The target is a bacterial radical SAM protein: MGLQVPLVYNTSGYDSTASLKELNGVINIYLPDLRYASDKWAKKFSHAPDYVVRARQAIKEMYRQVGDLVVDESDVAQTGLIVRHLILPNGLAGIEESLTWLVRELSPTVTVSIMSQYKPMHRAPRIPLLSRKITVDEHETVLQLLTDLGIENGWVQEMGSAEEYLPDFEREGHPFSPVPQGTEDSIPAKVFRGH

The starting binder is a nanobody, numbered sequentially along its chain: QVQLVESGGGLVQAGGSLRLSCAASRSDLRIPFMGWYRQAPGKQRELVADITRSGYTIYADSVKGRFTIARDNAKNTAYLQMNSLKPEDTAVYYCNAFRNNGGRDDLWGQGTQVTVSS

All structures and changes in binding described here are computational predictions, not measurements.

## Trial 1

Would you expect S54K/G103Q to help this nanobody engage the target?

Result: No, it is predicted to hinder engagement severely. In the template, our best design so far, S54 of CDR2 hydrogen-bonds to target E96, while G103 of CDR3 grazes target P108 and T109. Lysine might seem a natural partner for glutamate, yet the variant finds no reliable binding position. Both new side chains need more room, and either could be responsible.

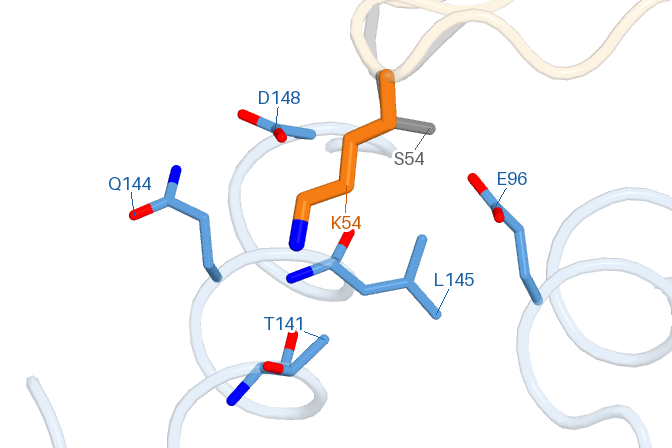
S54K laid onto the template's pose near target E96 and D148, with the old side chain gray, the new one orange and target residues blue. Here and below, any dashes link polar atoms that lie close in one sampled model; the text follows the consensus of the predictions, so the two can differ.

## Trial 2

With F33M, does the binder become less sticky toward the target?

Result: Yes, the model makes it less sticky. F33, in CDR1, lies against target T100, V103, R104 and L149, whereas methionine keeps only R104. Binder D50 and I58 also stop packing against that arginine. New contacts from binder R30 to the target's T147 backbone and from binder T52 to target T100 apparently cannot compensate for the ring's broad coverage.

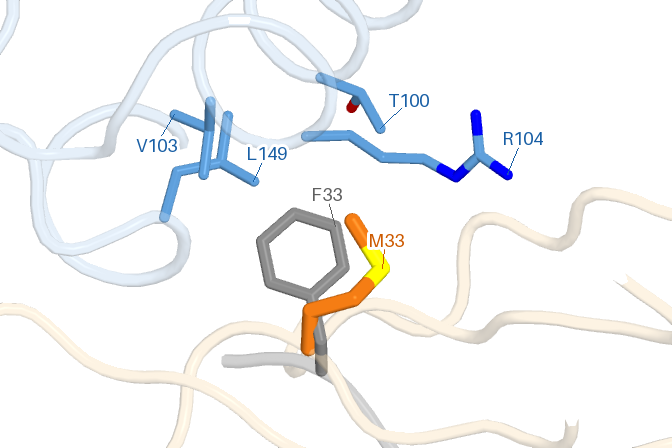
F33M beside target T100, V103, R104 and L149.

## Trial 3

Does the R104L variant bind more tightly or more loosely than the template?

Result: Far more loosely, by prediction. Both chains have an R104, and this one is the binder's, in CDR3. It hydrogen-bonds to the backbone of the target's R104 and rests against target P108. With leucine, the model cannot place the binder with confidence. Leucine is shorter and its side chain cannot donate a hydrogen bond, so reach and polarity probably both matter.

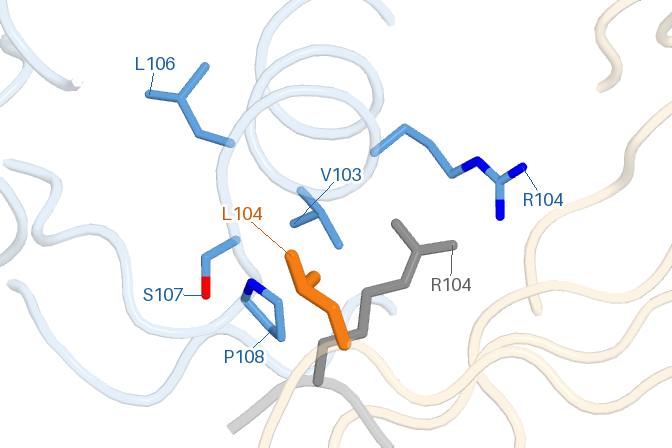
Binder R104L near target R104, S107 and P108.

## Trial 4

Should F33S/I58V/F98L/G103S help the binder engage?

Result: No, engagement is expected to suffer greatly. Binder F33, I58 and F98 all press against target R104, and the two rings also cover target V103. All three shrink, while G103 at the rim gains a small side chain. No dependable complex emerges. Stripping so much nonpolar surface from around one target helix is a plausible cause, although we cannot apportion the blame.

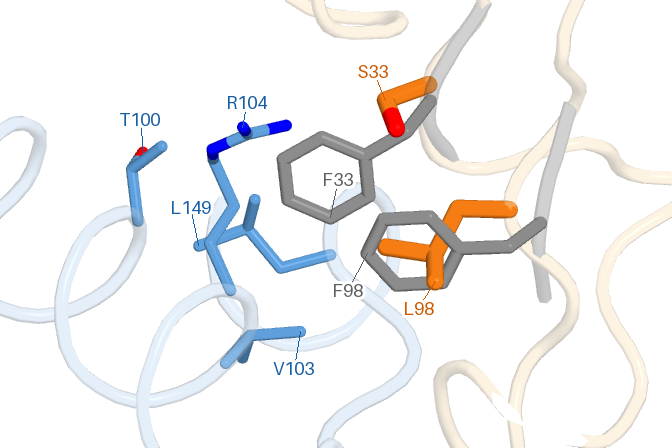
F33S and F98L overlaid on the template's pose, with target T100, V103, R104 and L149.

## Trial 5

Does D50L/N100F leave the binder less sticky?

Result: Yes, much less sticky in the prediction. D50, in CDR2, forms a salt bridge with target R104. N100, in CDR3, sits against target P108 and hydrogen-bonds to the backbone of target G150. Neither replacement side chain can make those polar bonds, and the binding position becomes uncertain. Added hydrophobic surface seems a poor trade where the target offers a charge or a backbone partner.

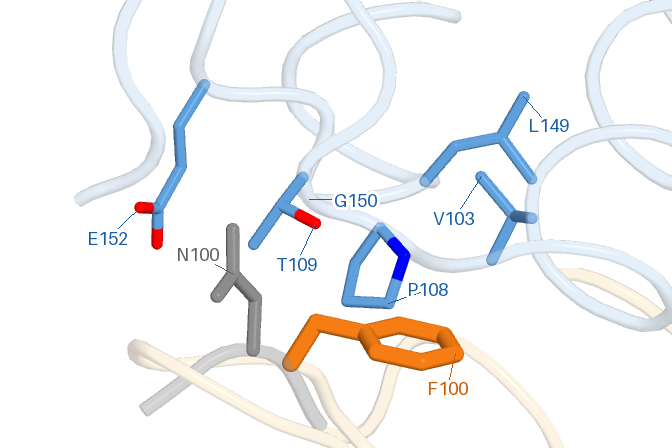
N100F near target P108, G150 and E152.

## Trial 6

Is binding tighter or looser with T52L/I58V?

Result: It is computed to be much looser. Within CDR2, T52 touches target L149 and I58 touches target R104. These substitutions look mild, yet the model no longer settles on a complex. Leucine may crowd the space that threonine occupies, or valine may fall short of the arginine; the pair does not tell us which.

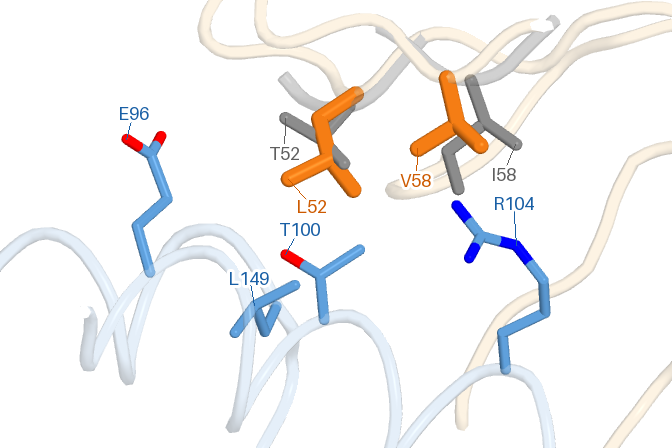
T52L and I58V with target T100, R104 and L149.

## Trial 7

Would you expect D105T to improve engagement?

Result: Yes, it is predicted to help, and this variant becomes the template. Neither aspartate nor threonine at this CDR3 position holds a steady contact with the target. Elsewhere, binder R30 actually loses its salt bridge to target D148, and binder D50 its packing against target R104. The contacts do not explain the gain, though removing a charge could affect the loop indirectly.

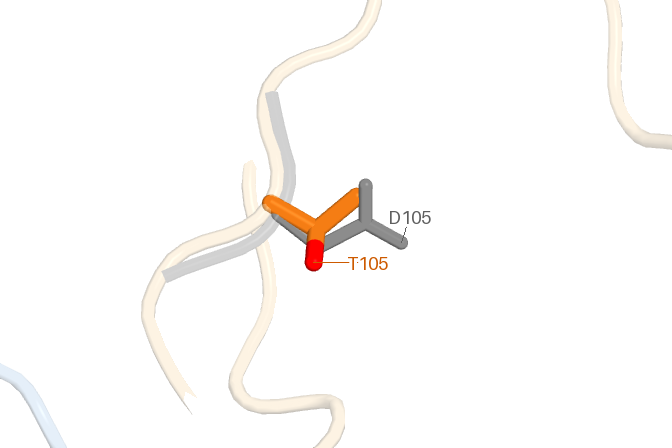
D105T, with no target residue close enough to be drawn.

## Trial 8

Now that T105 is in place, does F33M make the binder less sticky?

Result: Yes, predicted binding weakens again. As before, the phenylalanine's contacts with target T100, V103, R104 and L149 dwindle to R104 alone. Binder T52 picks up target T100, and binder F98 trades target R104 for P108. In these surroundings, methionine appears to leave too much of the patch uncovered.

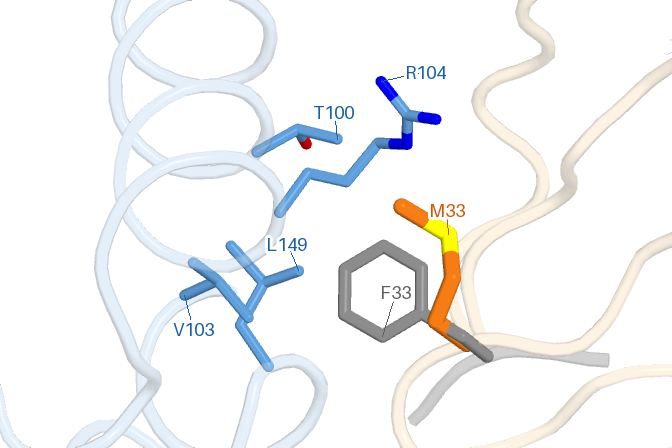
F33M in the T105 template, facing target T100, V103, R104 and L149.

## Trial 9

Does N100D bind more tightly or more loosely than the template?

Result: Much more loosely, according to the model. In this template, binder N100 packs against target P108 and hydrogen-bonds to the backbones of both P108 and G150. Aspartate has nearly the same shape, yet yields no trustworthy pose. The likely reason is that it cannot donate side-chain hydrogen bonds to backbone carbonyls, a shortcoming shared by the phenylalanine in trial 5. Its negative charge may also be unwelcome near target E152.

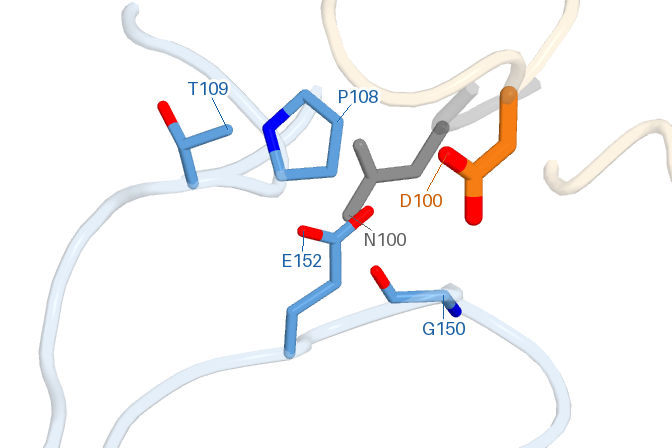
N100D beside target P108, T109, G150 and E152.

## Trial 10

Should P32F/F33L help the binder engage?

Result: No, a large loss of binding is predicted. In CDR1, P32 rests on target L149, next to the patch that F33 covers. The substitutions effectively move the aromatic ring back one position, and the model loses confidence in the placement. Both new residues are hydrophobic, so the trouble is probably one of shape.

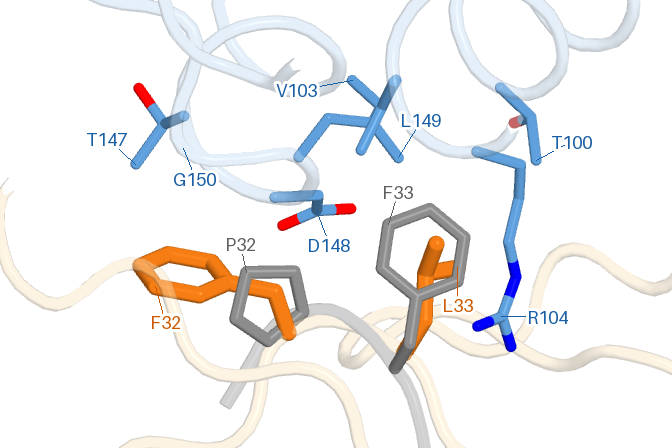
P32F and F33L near target T100, V103, R104 and L149.

## Trial 11

With P32I/F33M, does the binder become less sticky?

Result: No, it is predicted to become stickier, and both substitutions enter the template. Where proline reaches only target L149, isoleucine also reaches P108 and G150. M33 covers target T100 and R104, giving up V103 and L149. Binder S54 loses its packing on target D148, and binder N100 its hydrogen bond to the P108 backbone.

This variant differs from that of trial 8 only at position 32, so isoleucine is what turns the loss into a gain alongside M33. Its branched side chain plausibly suits the nonpolar surface between the target's helix and loops.

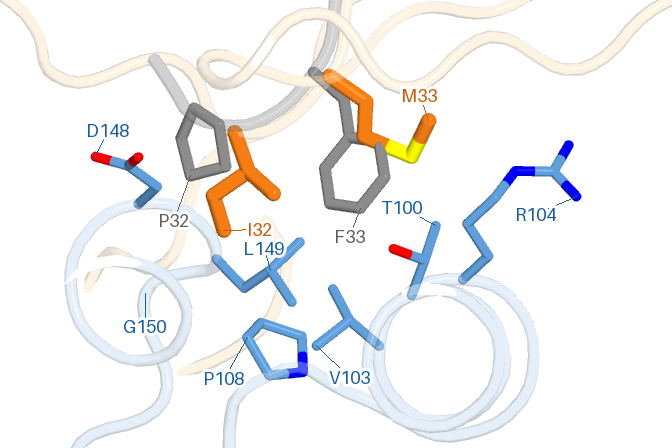
P32I and F33M with target T100, R104, P108, L149 and G150.

## Trial 12

Is the R30Q/D50E/R53Y/Y56H variant a tighter or a looser binder?

Result: Far looser, the model predicts, and its pose shifts. Binder R30, again bridged to target D148 in this template, becomes a glutamine without a steady contact. R53 packs on that same aspartate, which Y53 only brushes. Y56 lies across target E96, E97 and T100, whereas H56 moves to T141 and L145. E50 preserves the salt bridge to target R104.

Binder M33 gains target L149 and binder T52 gains D148, but I32 lets go of P108 and G150, and S54 of E96. Keeping one salt bridge is evidently not enough when the surrounding contacts slip.

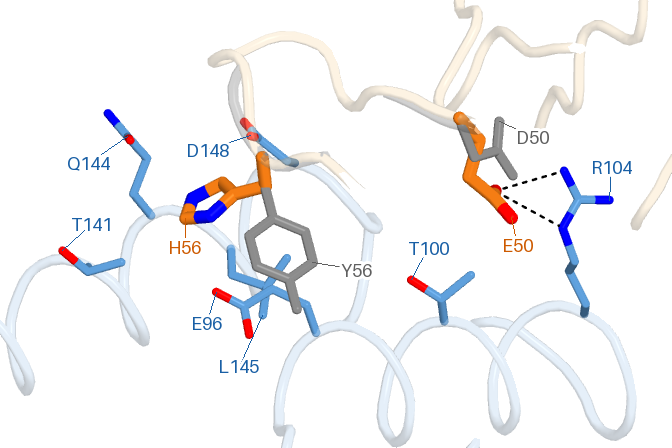
Y56H and D50E, with the old binder laid onto the new pose, near target E96, R104, T141 and L145.

## Trial 13

Would you expect R30H/T52S/R99Y/G102Q to aid engagement?

Result: Yes, it should help by the model's reckoning, and we carry all four forward. In CDR1, H30 exchanges the salt bridge with target D148 for hydrogen bonds to the backbones of T147 and D148. Binder T52 skims target E96, T100 and L149, while S52 skims only E96. In CDR3, position 99 makes no lasting contact before or after, and Q102 adds a faint touch on target T109. Histidine's backbone bonds are an attractive explanation, but no substitution is isolated here.

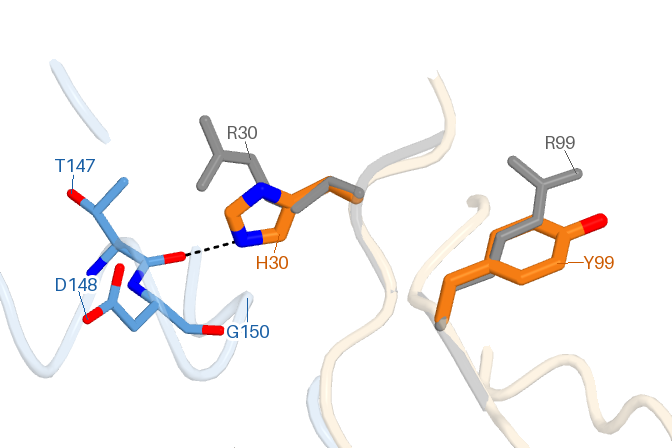
R30H and R99Y, with target T147, D148 and G150.

## Trial 14

Does D50W/R53L/S54Y/I58W make the binder less sticky?

Result: Yes, predicted binding falls sharply. These CDR2 substitutions remove D50's salt bridge to target R104 and replace I58 beside it, along with R53 on target D148 and S54, the hydrogen-bond partner of target E96. The resulting complex is too uncertain to interpret. Three bulky rings and a leucine are probably ill suited to this charged surface.

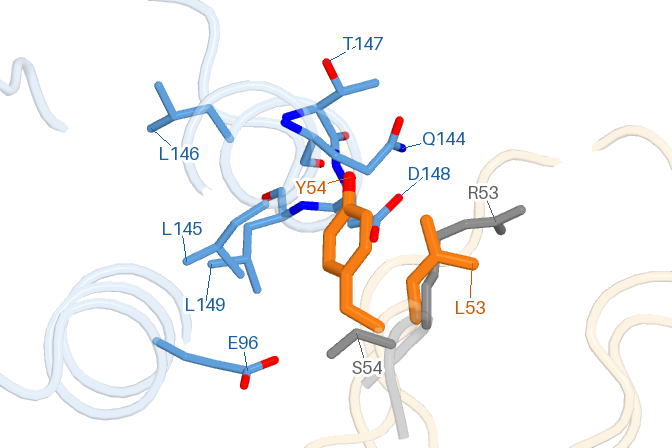
S54Y and R53L superimposed on the template's pose near target E96, L145 and D148.

## Trial 15

If M33F restores the original ring, is binding tighter or looser?

Result: Looser, in the prediction. Phenylalanine now touches only target T100 and R104, just as methionine does, without regaining V103 or L149. The contacts alone do not explain the difference. Perhaps the flexible methionine fits better beside I32, although other positions have changed too. Compared with trials 2 and 8, the preference at position 33 has reversed with its context.

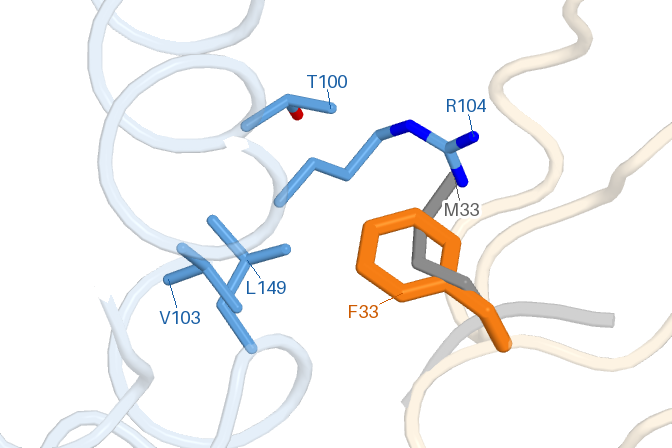
M33F facing target T100, V103, R104 and L149.

## Trial 16

Should D50S/S52R help the binder engage the target?

Result: No, it is expected to hinder engagement badly. Binder D50 packs against and forms a salt bridge with target R104, while S52 only grazes target E96. The variant has no convincing pose. Removing the acid and adding a long positive side chain nearby could turn attraction to the target's arginine into repulsion, or position 52 may simply lack room.

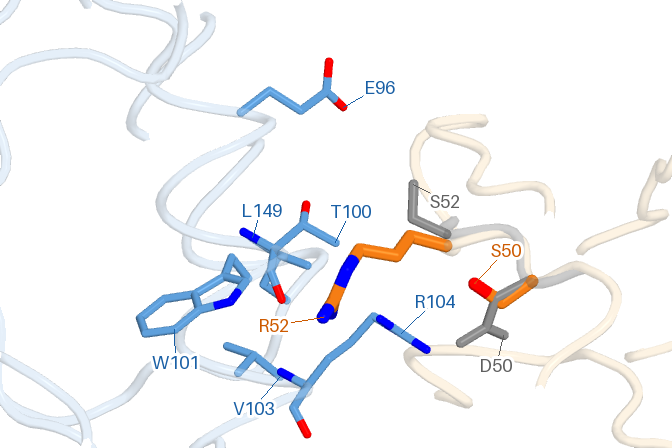
D50S and S52R placed on the template's pose, with target E96, T100 and R104.

## What this target wants

The best design comes from trial 13 and carries R30H/P32I/F33M/T52S/R99Y/G102Q/D105T. It is predicted to bind far better than the start, with a confidently modelled interface: QVQLVESGGGLVQAGGSLRLSCAASRSDLHIIMMGWYRQAPGKQRELVADISRSGYTIYADSVKGRFTIARDNAKNTAYLQMNSLKPEDTAVYYCNAFYNNQGRTDLWGQGTQVTVSS

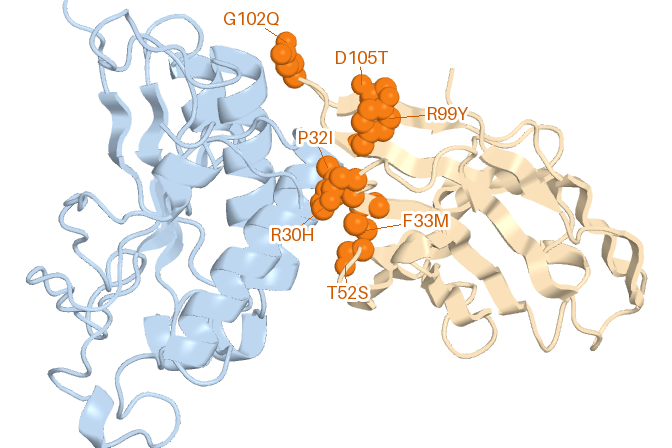
The final complex, with the target pale blue, the binder pale orange and side chains that differ from the start as orange spheres.

The predictions favor surrounding target R104 with an acid at binder position 50 and nonpolar side chains at 33, 58 and 98. In CDR1, they favor I32 against target P108, L149 and G150, paired with M33; in the designs that retain P32, phenylalanine does better at 33.

They also favor hydrogen-bond donors facing the target's backbone. Binder N100 and R104 have the strongest support, since a single substitution at either is very costly. H30 plays a similar role at target T147 and D148, though its benefit is not isolated. Along the acidic edge, the preferred design keeps S54 at target E96, Y56 across E96, E97 and T100, and R53 at D148.

The predictions argue against removing those CDR3 donors or putting a negative charge at binder position 100. On the weaker evidence of combined substitutions, they also discourage replacing D50, enlarging positions 52 and 54, and stripping the nonpolar cover from the target's V103 and R104.